Interviewer: The target is PqqD, the pyrroloquinoline quinone biosynthesis peptide chaperone from Tistrella: MNGGELPDPSARPRLARGVRLRQDPVRNRIILLAPESVIEANPSALAVLKACTGEVTIAAMAADLAARFGADRALVEADIRRLIADLVRRRLVVLA

The starting nanobody, numbered sequentially along its chain: EVQLLESGGGLVQPGGSLRLSCAASGRTGSIRIMGWFRQAPGKGREFVATIYWSDGATYYGDSVKGRFTISRDNSKNTAYLQMNSLRAEDTAVYYCAADGWYAVFSDIPKMYDYWGQGTQVTVSS

Predicted complex (target, then binder):
């Protein structure tokens, strides 16, 4: 946890209790609804957030997304690990 | 609201060096990632380099690895691209990009919210 280390690619992140994804019809954007906040997510973060079910490893997310978008798998995995670390710090995602 | 301004472009001979700067202003505390892309005439934007604000990790496109170095100065909200051993194929408009989220697919231009206007780099003998 501490020391600023990124989550292991074998981790299975899930949205924290009370956190939901919803489309904002006014701005046509996806938002992360937490009990006391609304946070706008960019489109690439949305793909990761939709996979945060507790059933998919970060490595598996990276493999799937890299294949679907023709991207460098190692870079996608590094990007996902940093995004998840930020979301855990914000208590929006937990690692199970 | 983040604004990006590139500088440092110009004309240089093959084998020469240039240093590009990208100064961020506005709500710069929201920046999580910055990168450089380039566009040669008649081509799409090509990934050059990226740097994460949190830990300083860097990534490079294959065509520039070993020759270019991205760095940052947090006190100036500025990213730098040191370009060494320049070649004719490096001729392009170089764009700085930034995002307030950690961009998944950091090598894909569509994933960045903020862009500079670009600076021309020309490598010619």
């Amino acid at each position: 946890m501490n020391g600023g280390e990124l989550p292991d690619p074998s981790a299975r992140p899930r949205l924290a209790r009370g956190v939901r994804l919803r489309q904002d019809p006014v701005r046509n954007r996806i938002i992360l609804l937490a009990p006391e906040s609304v946070i706008e997510a960019n489109p690439s973060a949305l793909a990761v957030l939709k996979a945060c079910t507790g059933e998919v490893t970060i490595a598996a997310m990276a493999a799937d997304l890299a294949a679907r978008f023709g991207a460098d798998r190692a870079l996608v995995e590094a990007d996902i690990r940093r995004l998840i670390a930020d979301l855990v710090r914000r208590r929006l995602v937990v690692l199970a | 609201e983040v604004q990006l301004l590139e500088s440092g472009g110009g004309l240089v001979q093959p084998g020469g060096s240039l240093r590009l700067s990208c100064a961020a202003s506005g709500r710069t505390g929201s920046i999580r990632i910055m990168g450089w892309f380039r566009q040669a005439p008649g081509k799409g934007r090509e990934f050059v380099a990226t740097i994460y604000w949190s830990d300083g990790a860097t990534y490079y496109g294959d065509s520039v690895k070993g020759r270019f170095t991205i760095s940052r100065d947090n006190s100036k909200n500025t990213a730098y691209l040191q370009m060494n051993s320049l070649r004719a194929e490096d001729t392009a408009v170089y764009y700085c990009a930034a995002d307030g989220w950690y961009a998944v697919f950091s090598d894909i231009p569509k994933m960045y919210d903020y862009w500079g206007q670009g600076t021309q780099v020309t490598v010619s003998s």

Designer: Every structure and binding outcome here is a computed prediction, with no measurement behind it.

Interviewer: In the first trial, the binder's Ile33 in CDR1 has no steady contact, while its Tyr102 in CDR3 rests on the target's Arg82, Leu83 and Asp86. Would you expect I33V/Y102L to loosen the hold?

Designer: Yes, it is predicted to loosen. No reliable pose emerges, so neither mutation can be singled out.

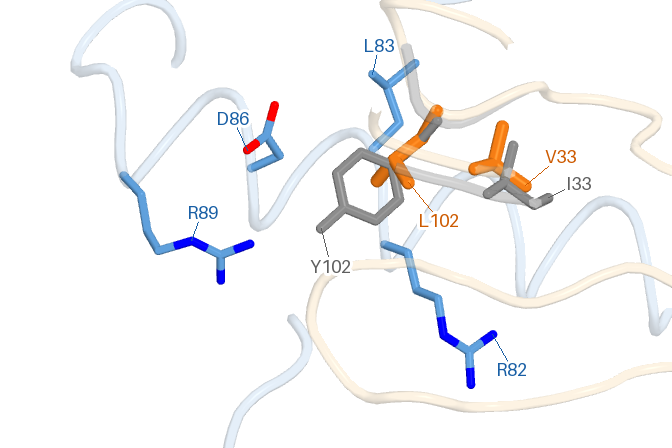
I33V/Y102L near the target's Arg82, Leu83 and Asp86, with old side chains gray, new ones orange and target residues blue. Only one of the repeated predictions is pictured each time, with dashes for its possible hydrogen bonds; some don't hold up in repeat predictions, and the text doesn't count them.

Interviewer: The binder's Arg32 sits near the target's Arg89 and Arg90, Asp55 forms a salt bridge with Arg82, and Phe105 packs against Leu65, Phe69, Ala71 and Val76. How does R32Y/D55G/F105G affect the thermodynamic favourability of binding?

Designer: It goes down in the prediction, and the pose is uncertain. Losing a salt bridge and aromatic packing together may outweigh any relief from charge repulsion.

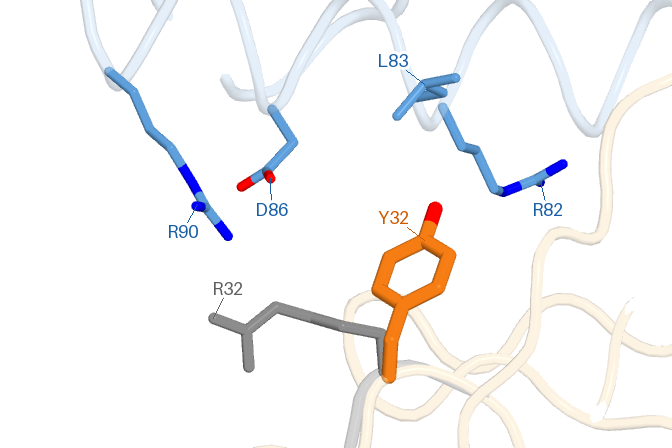
R32Y laid onto the earlier pose, near the target's Arg82, Asp86 and Arg90.

Interviewer: In CDR2, Tyr52 hydrogen-bonds to the target's Asp79 and leans on Arg82, which Asp55 pairs with and Ala57 only grazes. What does Y52R/D55S/A57L do to binding?

Designer: It weakens predicted binding, leaving no dependable pose. Serine cannot keep the salt bridge, which may contribute.

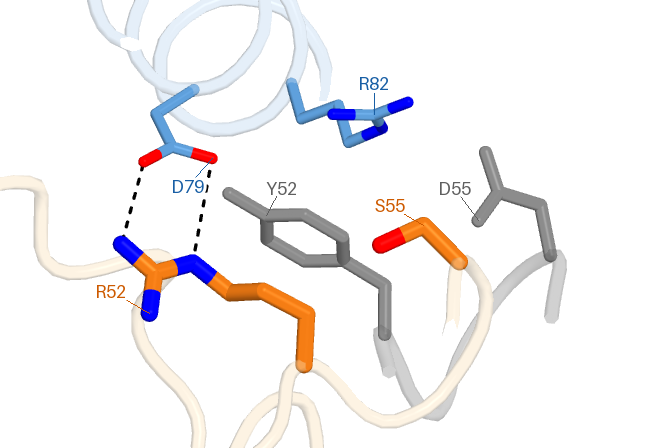
Y52R/D55S beside the target's Asp79 and Arg82.

Interviewer: Y52D/Y102F/A103D changes both those tyrosines and Ala103, which brushes the target's Ser44 and Asp79. Would you call the result a stronger or weaker binder?

Designer: Weaker, by prediction. The pose is unresolved, but two new carboxylates near the target's Asp79 could be repelled by it.

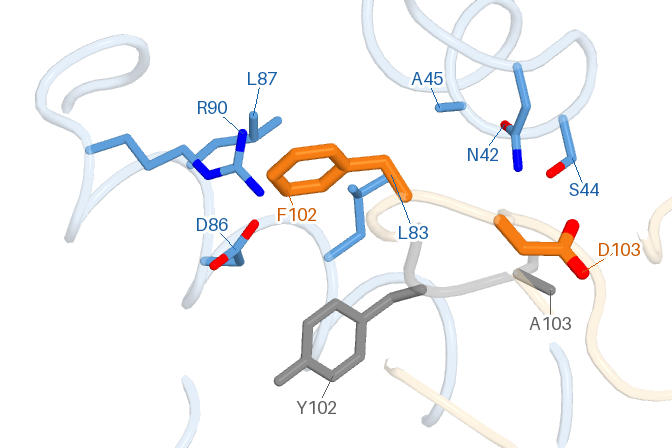
Y102F/A103D laid onto the earlier pose, near the target's Asn42, Ser44, Leu83 and Asp86.

Interviewer: The binder's Trp101 covers the target's Ile39 through Asn42, plus Ala45, Leu83 and Leu87, and Asp107 touches Leu75. How would you characterise the impact of W101E/D107L on the bound state?

Designer: It is predicted to be destabilised, with no clear pose. Glutamate may be unwelcome so near the target's Glu40.

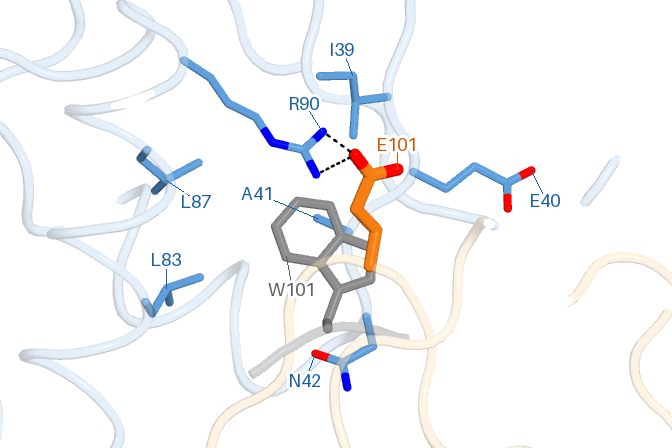
W101E near the target's Ile39, Glu40, Leu83 and Leu87.

Interviewer: The binder's Val104 nestles among the target's Ser44, Val48, Asp79 and Ile80, while Ile108 has no lasting contact. With Tyr52 also leaving its place on Asp79, is binding tighter or looser after Y52L/V104A/I108K?

Designer: Looser, as modelled, and the placement is uncertain. Leucine cannot make Tyr52's hydrogen bond and alanine fills less space, so either could matter. The starting sequence remains the working design.

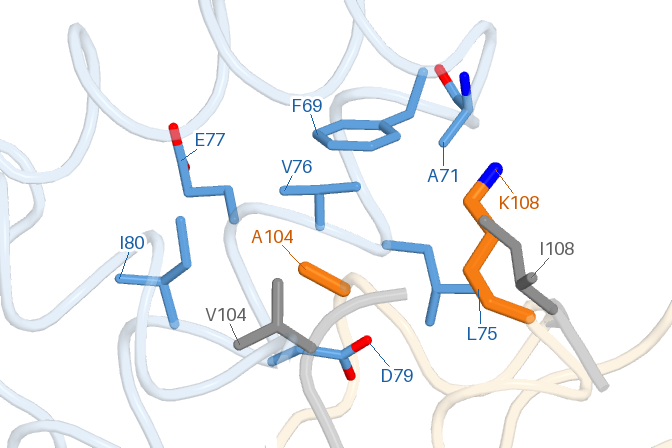
V104A/I108K laid onto the earlier pose, near the target's Phe69, Val76, Asp79 and Ile80.

Interviewer: The binder's Asp99 hydrogen-bonds to the target's Asn42, and Trp101 spans the patch from Ile39 to Leu87. Would you expect D99I/W101K to loosen the hold?

Designer: No, it is predicted to tighten, and this becomes the working design. Ile99 has no steady contact, and Lys101 lies along the target's Glu40, Ala41 and Asn42. The binder's Tyr102 leaves Arg82 for Ile39 and Ala41, apparently taking over space the tryptophan held. That shift and a positive charge beside Glu40 may explain the gain, though the two mutations are not separated.

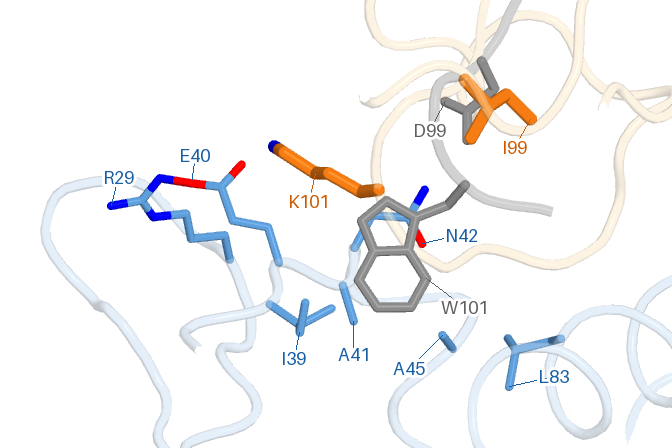
D99I/W101K near the target's Ile39, Glu40, Ala41 and Asn42.

Interviewer: Tyr102 now packs on the target's Ile39, Ala41, Leu83 and Leu87 and hydrogen-bonds to Asp86 and Arg90. Ser106 holds Asp79 through both backbone and side chain. How does Y102D/S106P affect the favourability of binding?

Designer: The computed favourability falls sharply, with no trustworthy pose. Aspartate likely suits that greasy patch poorly, and proline has neither a hydroxyl nor a backbone NH to offer Asp79.

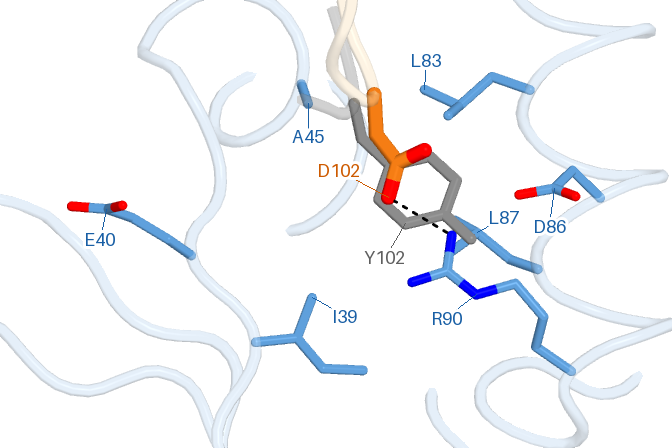
Y102D near the target's Ile39, Leu83, Asp86 and Leu87.

Interviewer: The binder's Ala103 now touches the target's Asn42, and Asp107 still touches Leu75. What does A103D/D107N do to binding?

Designer: It weakens it in the model. Asp103 gains hydrogen bonds to Asn42 and Ser44, and Asn107 stays on Leu75. However, the binder's Val104 loses its backbone bond to Ser44, and Tyr52 loses its bond to Asp79's backbone. The new bonds seem to come at the expense of the loop's fit.

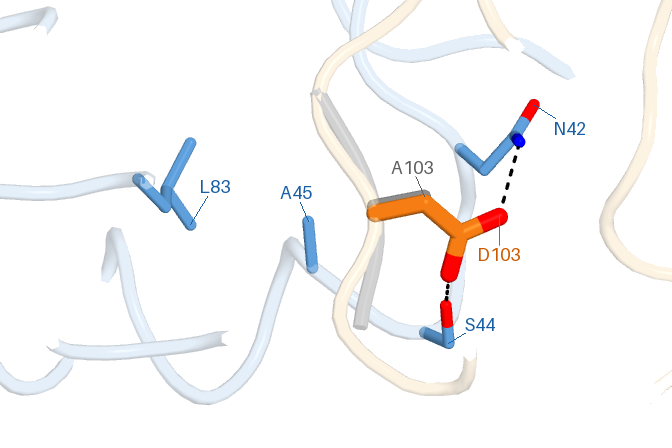
A103D beside the target's Asn42, Ser44 and Ala45.

Interviewer: The binder's Tyr52 and Ser106 both hydrogen-bond to the target's Asp79. Would Y52F/S106G make a stronger or weaker binder?

Designer: Much weaker, the prediction says, and no pose is convincing. Each mutation removes a hydroxyl, suggesting that Asp79 needs hydrogen-bond donors around it.

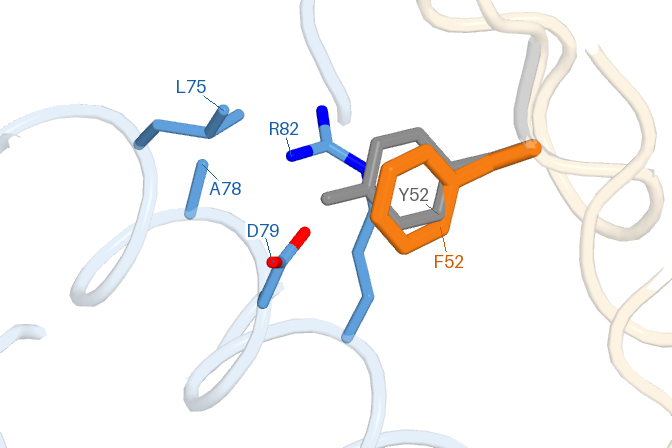
Y52F laid onto the earlier pose, near the target's Ala78, Asp79 and Arg82.

Interviewer: Tyr59 in CDR2 lies on the target's helix at Leu75 and Ala78, with Ser106 on Asp79. How would you characterise the impact of Y59R/S106D on the bound state?

Designer: It is strongly destabilised in the prediction. The pose is doubtful, but aspartate at 106 would face Asp79 with a like charge, and arginine may replace the ring's packing poorly.

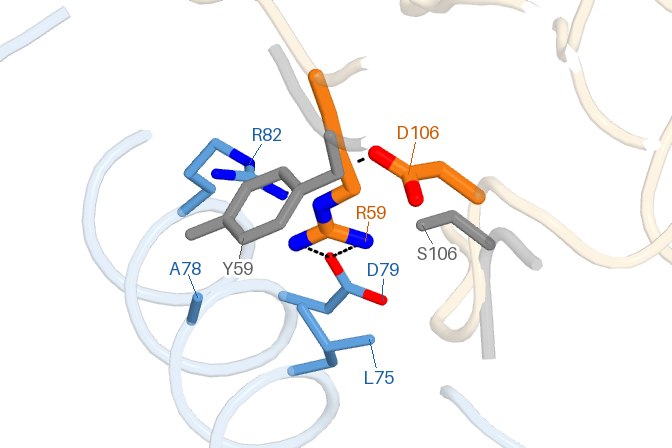
Y59R/S106D near the target's Leu75, Ala78, Asp79 and Arg82.

Interviewer: Y52L/G56R replaces Tyr52, bonded to the target's Asp79, and Gly56, which has no regular contact. Tighter or looser?

Designer: Far looser, as computed, with no settled pose. Again position 52 cannot donate a hydrogen bond, though the added arginine could also be unwelcome near the target's Arg82.

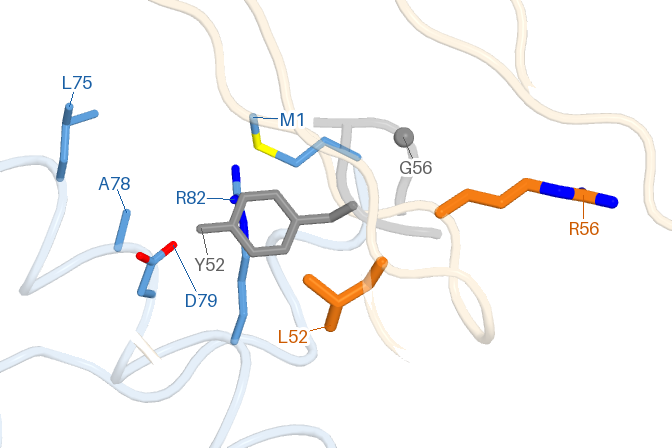
Y52L/G56R near the target's Ala78, Asp79 and Arg82.

Interviewer: Tyr102 fills the hydrophobic patch and pairs its backbone with the target's Glu40 and Asn42, while Val104's backbone bonds to Ser44. Would you expect Y102H/V104P to loosen the hold?

Designer: Yes, the modelled hold loosens. His102 keeps Leu83 and Asp86 but loses Ile39, Ala41, Leu87 and the backbone pairing. Pro104 shifts toward Ala45 and Val48 and drops the Ser44 bond. Those losses probably outweigh the contacts gained around the target's Ala71, Asp72 and Leu75.

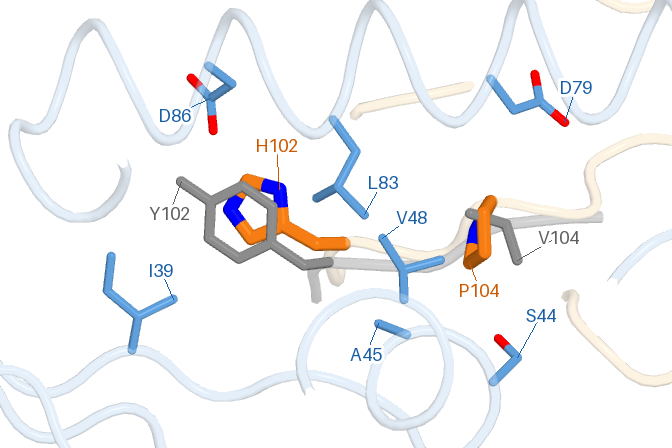
Y102H/V104P near the target's Ile39, Ser44, Val48, Leu83 and Asp86.

Interviewer: The binder's Phe105 packs on the target's Ser44, Leu65, Phe69, Ala71 and Val76, and Asp107 on Leu75. How does F105G/D107E affect the favourability of binding?

Designer: It goes up in the prediction, and both mutations join the working design. Gly105 gives up the ring's packing but keeps the backbone bond to Asp79. The longer Glu107 stays on Leu75, reaches Ala71 and hydrogen-bonds to Asp72's backbone, while the binder's Ile108 meets Phe69. The loop may settle better against this edge. F105G fared worse earlier with other partners, so context seems to matter.

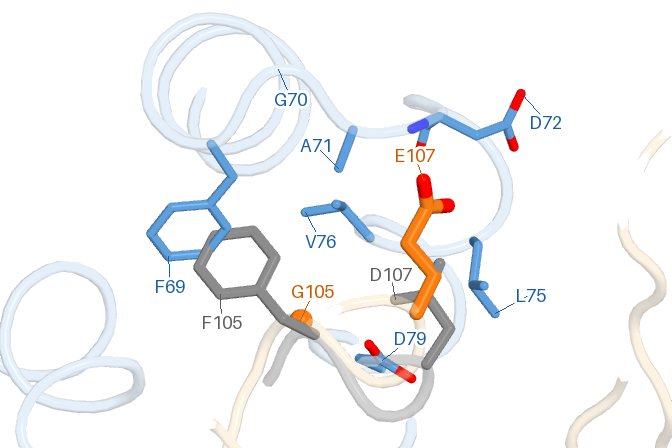
F105G/D107E near the target's Phe69, Ala71, Asp72 and Leu75.

Interviewer: Tyr52 bonds to the target's Asp79, Tyr102 sits in the hydrophobic patch with a bond to Asp86, and Gly105 offers only its backbone to Asp79. What does Y52R/Y102L/G105A do to binding?

Designer: It strengthens predicted binding and becomes the working design. Arg52 forms a salt bridge with Asp79. Leu102 loses Asp86 but keeps Ile39, Ala41, Leu83 and Leu87, pairing its backbone with Glu40 and Asn42. Ala105 retains its backbone bond. Y52R and Y102L both appeared in earlier losing trials. Perhaps arginine benefits from keeping the binder's Asp55, and leucine from the room Trp101 vacated, but no variant isolates either.

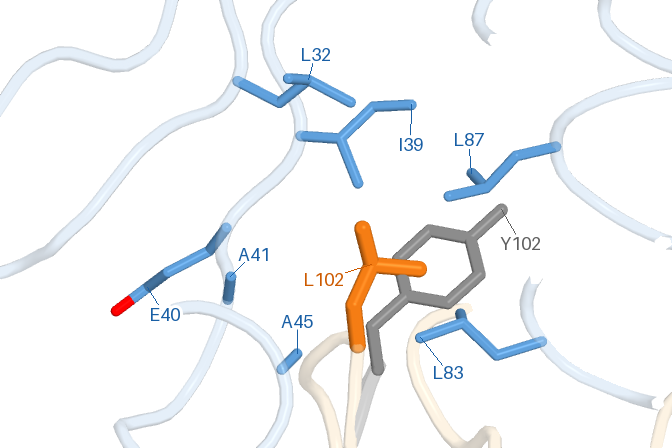
Y102L among the target's Ile39, Ala41, Leu83 and Leu87.

Interviewer: The binder's Tyr59 rests on the target's Leu75, Ala78 and Asp79, and Ala103 skims Asn42, Ser44 and Ala45. Tighter or looser after Y59H/A103I?

Designer: Much looser, by prediction. His59 keeps Leu75 and gains a hydrogen bond to Asp79 but loses Ala78, while Ile103 packs on Asn42. Reduced helix coverage or crowding at 103 may contribute, but these contacts do not explain so large a drop.

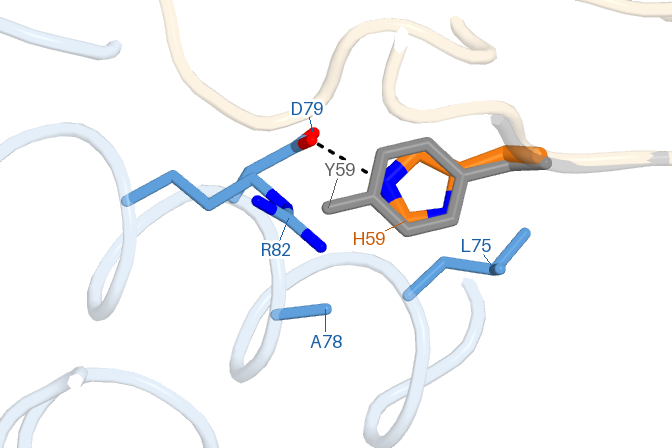
Y59H beside the target's Leu75, Ala78 and Asp79.

Interviewer: Which design comes out best?

Designer: The one carrying Y52R/D99I/W101K/Y102L/F105A/D107E. It is predicted to bind far better than the start, with a confidently modelled interface: EVQLLESGGGLVQPGGSLRLSCAASGRTGSIRIMGWFRQAPGKGREFVATIRWSDGATYYGDSVKGRFTISRDNSKNTAYLQMNSLRAEDTAVYYCAAIGKLAVASEIPKMYDYWGQGTQVTVSS

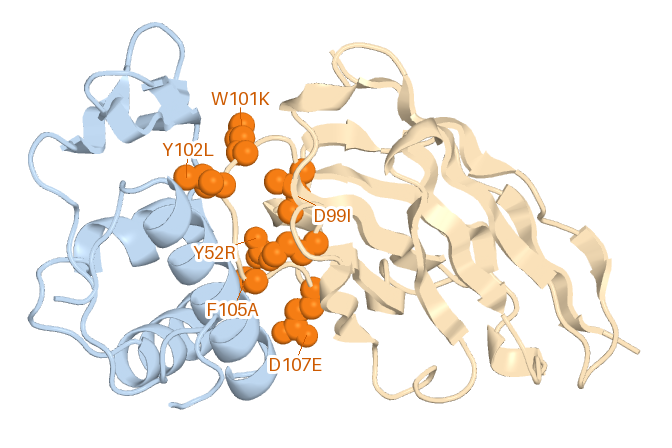
The whole final complex, with the target pale blue, the binder pale orange and side chains that differ from the start as orange spheres.

Interviewer: What does this target want from a binder?

Designer: The predictions favour surrounding the target's Asp79 with donors: arginine at binder position 52, serine at 106 and the backbone at 105 and 106. On the same helix, they favour Asp55 pairing with the target's Arg82 and Tyr59 covering Leu75 and Ala78.

Elsewhere in CDR3, they favour lysine at 101 for a salt bridge to the target's Glu40, and leucine or tyrosine at 102 against Ile39, Ala41, Leu83 and Leu87. Small residues suit 103 and 105, valine at 104 packs on Ile80, and glutamate at 107 reaches Asp72's backbone.

They disfavour acids at binder positions 52, 101 to 103 and 106, purely hydrophobic residues at 52, and prolines that remove backbone bonds. Every trial changes several residues at once, so these preferences are inferences from combinations.